# A nanobody against coenzyme PQQ synthesis protein D, replacement by replacement

The surface that this nanobody covered on bacterial coenzyme PQQ synthesis protein D had two parts: an exposed strand edge and, beside it, a hydrophobic patch between helices, bordered by acidic side chains.

Target sequence: MFPTEYHMTRVYRQGENIVSRNVAGESLLVPIRGHVADMQKIFALDPVGEFIWNHLDGKLSLNDVLDELLETFPVDRDLAGKDLTEFIDELFQASLIEEVT

Starting nanobody: EVQLLESGGGLVQPGGSLRLSCAASGRTEILEATAWFRQAPGKERELVSEITRDGSTNYADSVKGRFTISRDNSKNTLYLQMNSLKPEDTAVYYCNALEPLILFKILYWGQGTLVTVSS

This is the structural model for those sequences.
């Protein structure tokens, strides 16, 4: 599915069963299944990814997150939008985030 | 998805040798690096050795000259040859693989294989 303006009006939040820990400047995301961390697949966010992750609060749309990203990092809007939507799709497919409806 | 399965652990006397194997399955062509980590009781998991896609290797100081990492791409298998084993090498050894993605990376882990070095 290609990104569209309709996609950018969606709102996402961090999954409830995801524990995060900062190690050496990277945020590590670990899914929890029941009472046990799933240590077989761990996600390590770079600084831009961490910034986006921290803005997935269930209130900001992806357009809002993109605006915050552009105010913080010196990046081109079209490239940042493409990277943001691709990142969100990957997080969603990995069950790390939820869409708020 | 990538799955990793370790084997070759066991009980060995000091000065002995073991070879660990890690069979990788799934889309292994997307991996940028593979590695061995270990975790001793009461300690944090530590890097033992890694080998990148281009064949470059790296070793923890504590194992240099004794351990050798290698890879057989035809079998999708990572190896750790461990020689001159010491009691302090006792740990659960984990296979690890890295998949780079946009703005993050995925770290895949096996379930581990126990190595006990004891007289």

Every structure and binding outcome here came from computation, with nothing measured. Residues are numbered sequentially along each chain, not by an antibody scheme.

The binder's CDR3 loop ran along the strand edge, where its Leu103, Lys105 and Leu107, followed by framework Trp109, made backbone hydrogen bonds to target Asp46, Ala44, Ile42 and Gln40, respectively. Binder residues 101 to 104 met the helices, and binder Glu1 formed a salt bridge with target Lys41. Each variant was made from, and compared with, the best design so far, called the incumbent.

## L103I

Binder Leu103 rested against target Asp46, Val48 and Phe87. Introducing L103I was predicted to lower binding sharply. The variant could not be placed reliably on the target. Isoleucine is as hydrophobic as leucine but branches nearer the backbone, so shape was the likely problem.

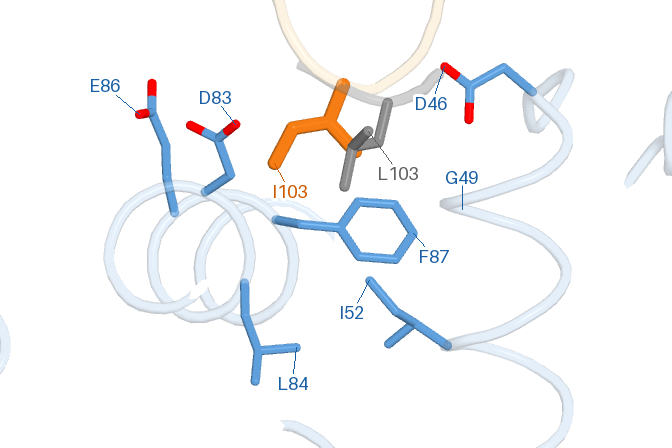
L103I laid onto the incumbent's pose, with the old side chain gray, the new one orange, and target residues including Asp46, Ile52 and Phe87 blue. Only one of the repeated predictions is pictured each time, with dashes for its possible hydrogen bonds; the text goes by what most predictions agree on, which may be fewer bonds.

## I102R

Binder Ile102 lay against Asp83, Glu86 and Phe87 on a target helix. I102R, when placed in the incumbent, shifted predicted binding very unfavorably. No dependable arrangement of the complex emerged. Although arginine complements the nearby acids in charge, its long, flexible side chain may have fitted poorly where a compact one had sat.

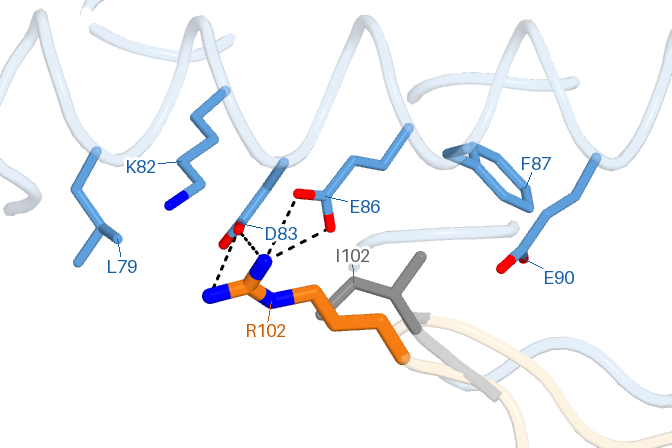
I102R beside target Asp83, Glu86, Phe87 and Glu90.

## L107V

Binder Leu107 met target Ile42 through both backbone and side chain. With L107V, the modelled binder held the target less firmly. Valine kept both kinds of contact, but binder Trp109 no longer leaned on target Gln40. A smaller side chain may have given this end of the paired strands less support.

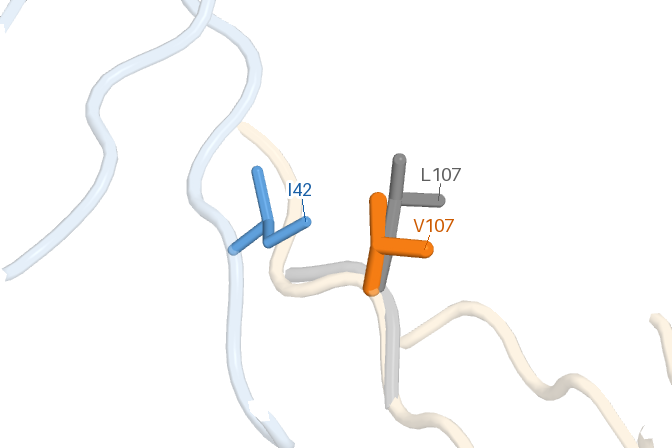
L107V next to target Ile42.

## L107Y

The same binder leucine, partner of target Ile42, next became tyrosine. The L107Y variant's predicted affinity was maintained, and the incumbent stayed. Tyr107 kept the backbone bond and settled against target Ala44. Meanwhile binder Leu103, Lys105 and Trp109 lost their packing against Asp46, Ala44 and Ile42, respectively, so gains and losses may have cancelled.

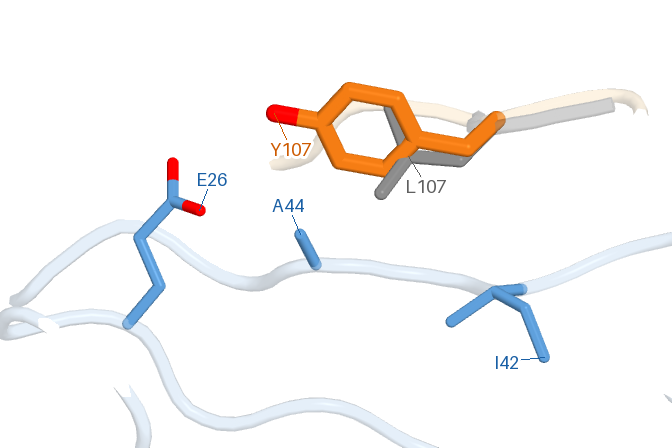
L107Y with target Glu26, Ile42 and Ala44.

## L103I, K105R and Y108W

In the binder, Leu103 touched target Asp46, Val48 and Phe87, Lys105 formed a salt bridge with Glu26 and bonded to Ala44, and Tyr108 lay against Lys41. In a word, the prediction for replacing all three was worse.

The binder shifted, leaving Ile103 only grazing target Asp83 and Arg105 scarcely reaching Glu26 and Ala44, while Trp108 stayed on Lys41. Binder Glu1, Leu101 and Ile102 also lost packing. L103I had been harmful alone and was a plausible contributor, though the effects could not be separated.

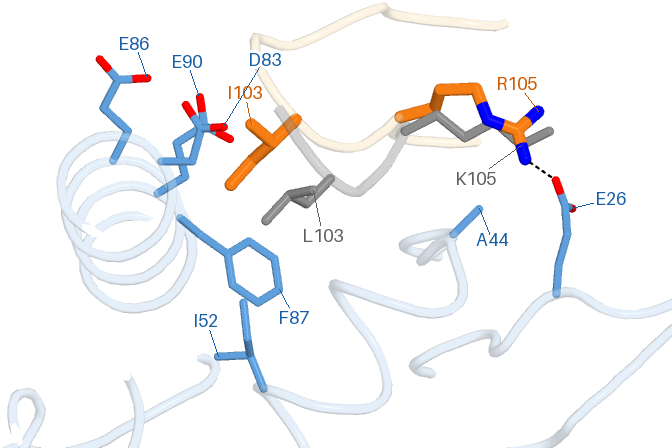
L103I and K105R among target Glu26, Ala44, Asp83 and Phe87.

## L101F, I106V and Y108L

Binder Leu101 touched target Glu90, Ile106 covered target Lys41 and Phe43, and Tyr108 also met Lys41. Introducing L101F, I106V and Y108L lowered predicted binding. The binder's position became uncertain, so no contact could explain the loss. Shrinking both side chains around Lys41 was one possible cause.

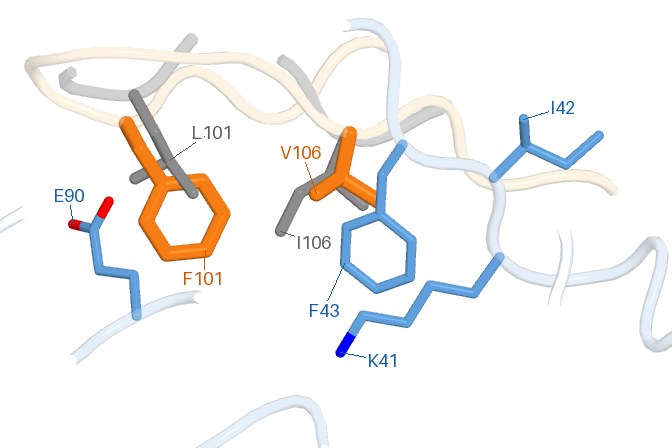
I106V and L101F laid onto the incumbent's pose, near target Lys41, Phe43 and Glu90.

## K105A

Binder Lys105 paired its charge with target Glu26 and its backbone with Ala44. Placed in the incumbent, K105A shifted computed binding strongly for the worse. There was no trustworthy model of the complex. Alanine offers little side-chain contact and favors helices over strands, so it may have loosened the strand pairing as well as removing the salt bridge.

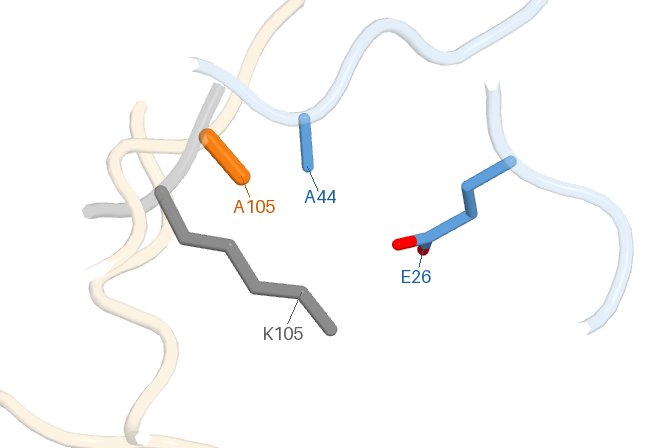
K105A opposite target Glu26 and Ala44.

## L103Y

Binder Leu103, lying against target Asp46, Val48 and Phe87, was replaced by tyrosine. With L103Y, the binder was predicted to hold the target more firmly, and this variant became the incumbent.

Tyr103 kept the backbone bond to Asp46 and the contacts with Val48 and Phe87, while extending to target Gly49, Ile52 and Asp83. Its ring probably filled the space between the helices more completely. That apparently outweighed the loss of packing between binder Leu107 and target Ile42.

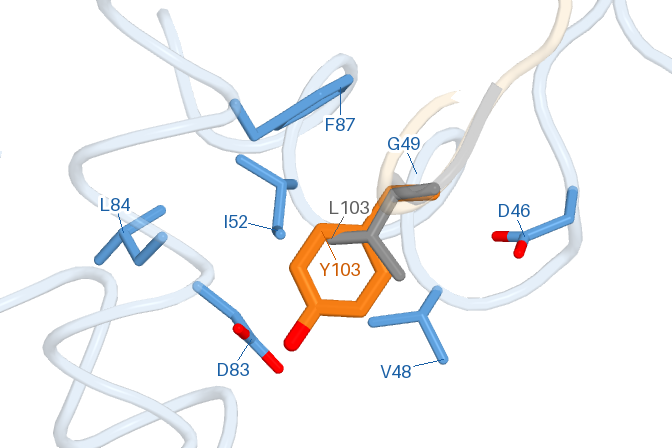
L103Y among target Val48, Gly49, Ile52, Asp83 and Phe87.

## I102T, Y103G and K105T

Binder Ile102 now touched target Asp83 and Glu86, Tyr103 sat between the helices, and Lys105 engaged target Glu26 and Ala44. With I102T, Y103G and K105T together, predicted affinity decreased greatly. No bound position could be assigned with confidence. Trading the ring for flexible glycine was the likeliest cause, although this variant did not isolate it.

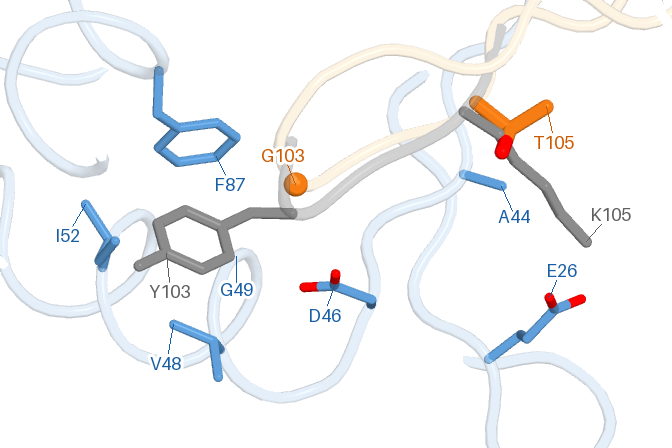
Y103G and K105T with target Glu26, Ala44, Val48, Ile52 and Phe87.

## Y108G

Binder Tyr108, at the end of CDR3, lay along target Lys41. Summed up briefly, the prediction for Y108G was much worse. The complex had no well-defined geometry. An aromatic ring can cover the hydrocarbon stem of a lysine, and glycine probably both removed that cover and made the backbone too mobile.

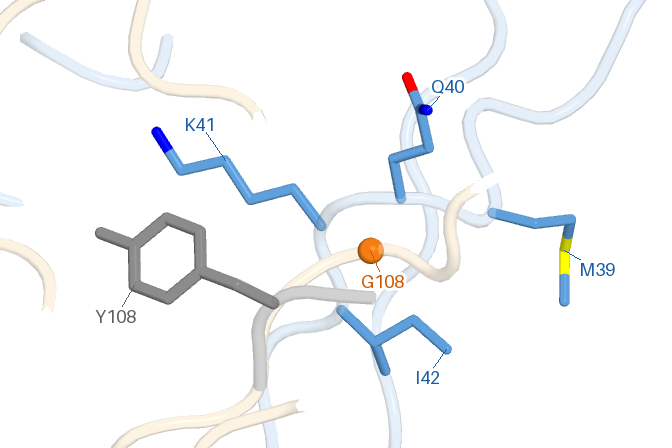
Y108G laid onto the incumbent's pose, beside target Met39, Gln40, Lys41 and Ile42.

## L101N

Binder Leu101 leaned on target Glu90. Introducing L101N left predicted binding essentially intact, and the replacement was not carried forward. Asn101 only brushed Glu90, which suggested that the leucine's contact at this acidic rim had contributed little.

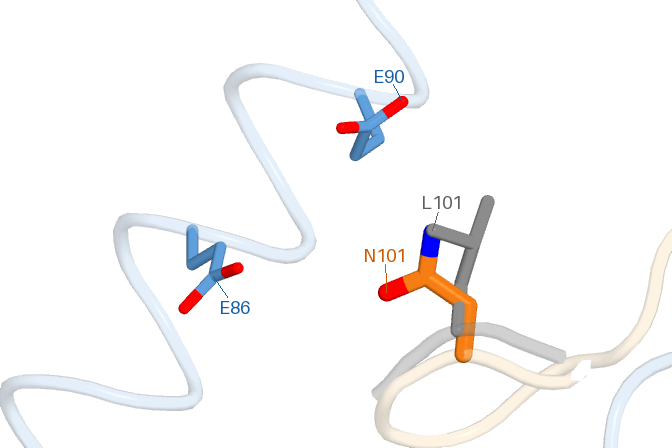
L101N near target Glu86 and Glu90.

## K105F

Binder Lys105, the partner of target Glu26 and Ala44, became phenylalanine. K105F, when placed in the incumbent, shifted modelled binding unfavorably. The ring touched both residues and the backbone bond survived, but the salt bridge was gone. Binder Leu101 and Trp109 also lost their packing against target Glu90 and Gln40. A bulky nonpolar group may have been a poor neighbor for the charge of Glu26.

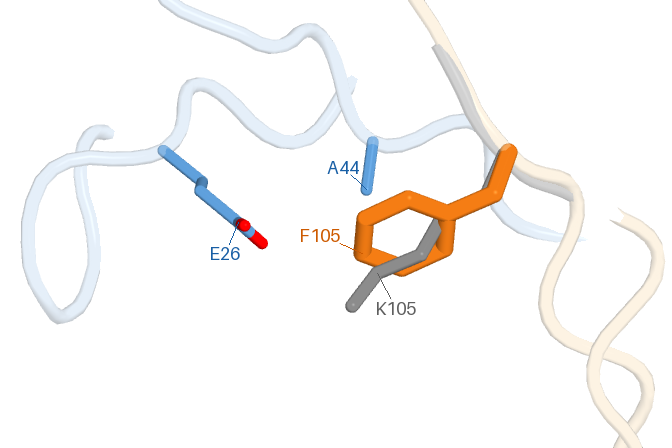
K105F beside target Glu26 and Ala44.

## L107I

In this incumbent, binder Leu107 made only its backbone bond to target Ile42. With L107I, the binder was expected to hold the target about as firmly, so leucine stayed. Isoleucine kept the bond and restored side-chain contact with Ile42, a contact that apparently added little by itself.

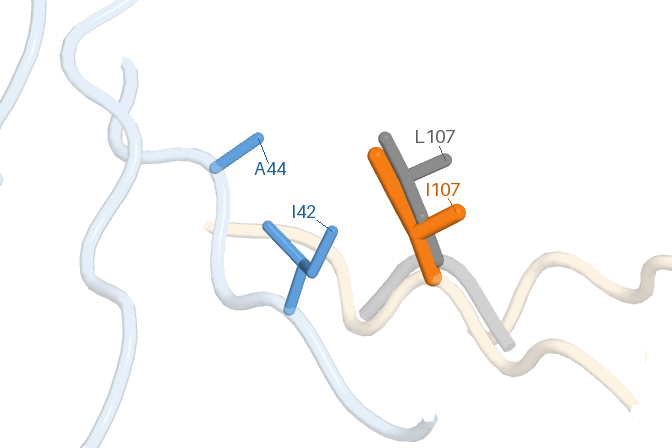
L107I with target Ile42 and Ala44.

## Y108H

Binder Tyr108, resting on target Lys41, was exchanged for histidine. The Y108H variant's computed affinity decreased. His108 still touched Lys41, and binder Leu107 regained packing with target Ile42, while Leu101 lost it with Glu90. These contacts did not clearly explain the result, but a smaller, more polar ring may have covered the lysine less well.

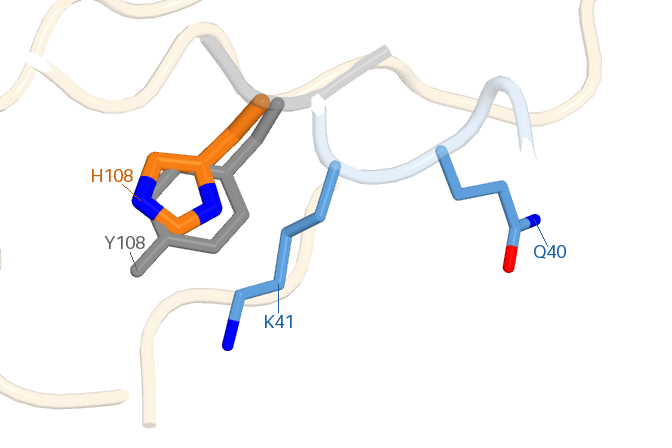
Y108H next to target Gln40 and Lys41.

## I102L, Y103E and I106P

Binder Ile102 touched target Asp83 and Glu86, Tyr103 occupied the patch around target Ile52 and Phe87, and Ile106 covered Lys41 and Phe43. In short, the prediction for I102L, Y103E and I106P together was far worse. The binder found no convincing placement. Glutamate would bring negative charge into a hydrophobic site near Asp83, and proline could distort the paired strand, but neither was tested alone.

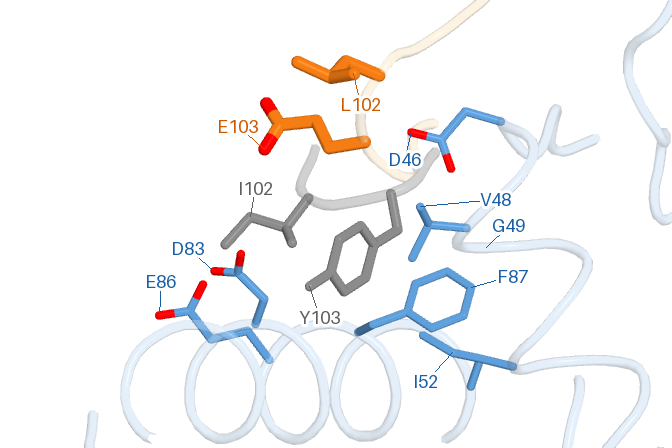
Y103E and I102L among target Val48, Ile52, Asp83, Glu86 and Phe87.

## F104M

Binder Phe104 sat where the target's strand and helix met, touching Phe43, Leu45, Phe87 and Glu90. Introducing F104M raised predicted binding, and the variant became the incumbent. Met104 kept Leu45, Phe87 and Glu90, gave up Phe43 in this model, and reached target Leu91. A slender, flexible hydrophobic chain probably followed this recess better than a rigid ring.

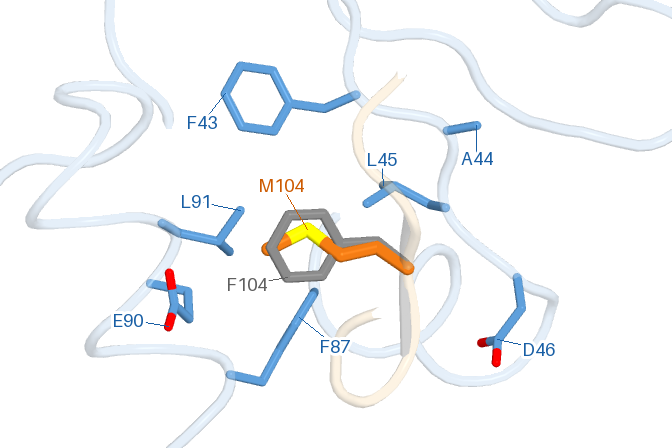
F104M among target Phe43, Leu45, Phe87, Glu90 and Leu91.

## K105T

Binder Lys105 still engaged target Glu26 and Ala44. K105T, when placed in the incumbent, left predicted binding about where it was, and lysine was retained.

Thr105 kept only the backbone bond to Ala44, while binder Leu107 regained packing against target Ile42. The salt bridge thus seemed dispensable, at least in this design. Threonine is polar and favors strands, which may explain why it fared differently from alanine and phenylalanine, although those were tried in earlier incumbents.

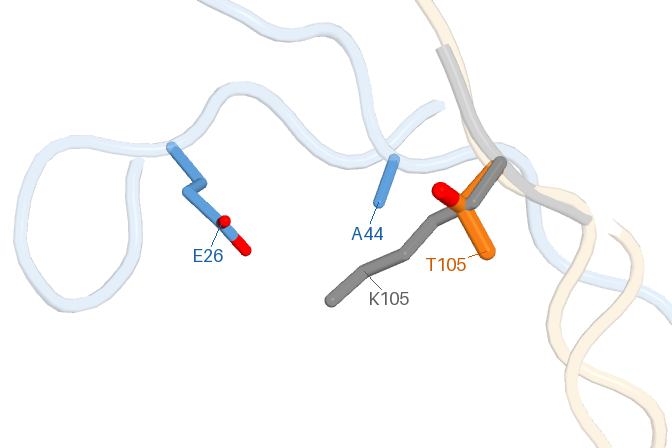
K105T opposite target Glu26 and Ala44.

## L107W

Binder Leu107, joined to target Ile42 through its backbone, became tryptophan. With L107W, the modelled binder held the target about as firmly, and the incumbent was unchanged. Trp107 made the same bond without new packing, suggesting that there was room for bulk here but no reward for it.

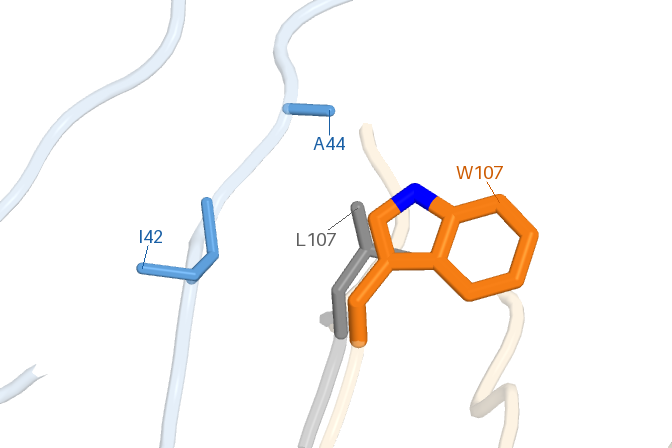
L107W beside target Ile42 and Ala44.

## T57I, I102T and Y108W

Binder Thr57, in CDR2, had no consistent contact with the target. Binder Ile102 had lain against target Asp83 and Glu86, and Tyr108 against Lys41. With T57I, I102T and Y108W, predicted affinity increased, and all three were carried forward.

Thr102 touched target Asp83, Glu86 and Phe87 and hydrogen-bonded to Glu90 through both backbone and side chain. Trp108 remained on Lys41, and Ile57 made no lasting contact. A compact hydroxyl-bearing residue plausibly suited the acidic rim, but no single replacement could be given the credit.

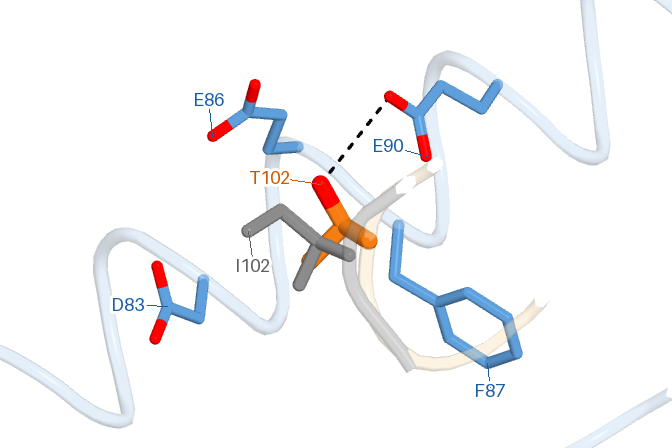
I102T with target Asp83, Glu86, Phe87 and Glu90.

## The resulting design

The best design carried T57I, I102T, L103Y, F104M and Y108W. It was predicted to bind far better than the starting nanobody, and its interface was modelled with confidence.

Final sequence: EVQLLESGGGLVQPGGSLRLSCAASGRTEILEATAWFRQAPGKERELVSEITRDGSINYADSVKGRFTISRDNSKNTLYLQMNSLKPEDTAVYYCNALEPLTYMKILWWGQGTLVTVSS

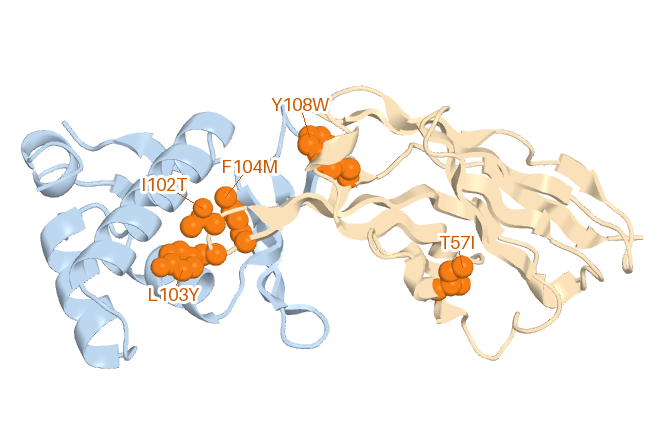
The whole final complex, with the target pale blue, the binder pale orange, and side chains that differ from the start as orange spheres.

## What this target wants from a binder

The predictions favored a CDR3 that paired its backbone with the target's edge from Gen40 to Asp46 while filling the neighboring hydrophobic patch. The clearest preferences were tyrosine at binder position 103, reaching target Ile52 and Phe87, and methionine at 104, reaching Leu45 and Leu91. A large aromatic ring at 108 suited target Lys41. Compact residues suited 102, where threonine could bond to target Glu90, though it was tested only in combination. Binder Ile106 and Trp109 stayed against the strand, but their individual importance was not established.

Other binder positions were more forgiving. Position 101 accepted asparagine, 107 accepted side chains of leucine's size or larger, and 105 accepted threonine in place of lysine in a later design.

The predictions argued against arginine at 102, isoleucine at 103, alanine or phenylalanine at 105, valine at 107, and glycine or histidine at 108. Glycine or glutamate at 103 and proline at 106 were also suspect, though seen only alongside other replacements.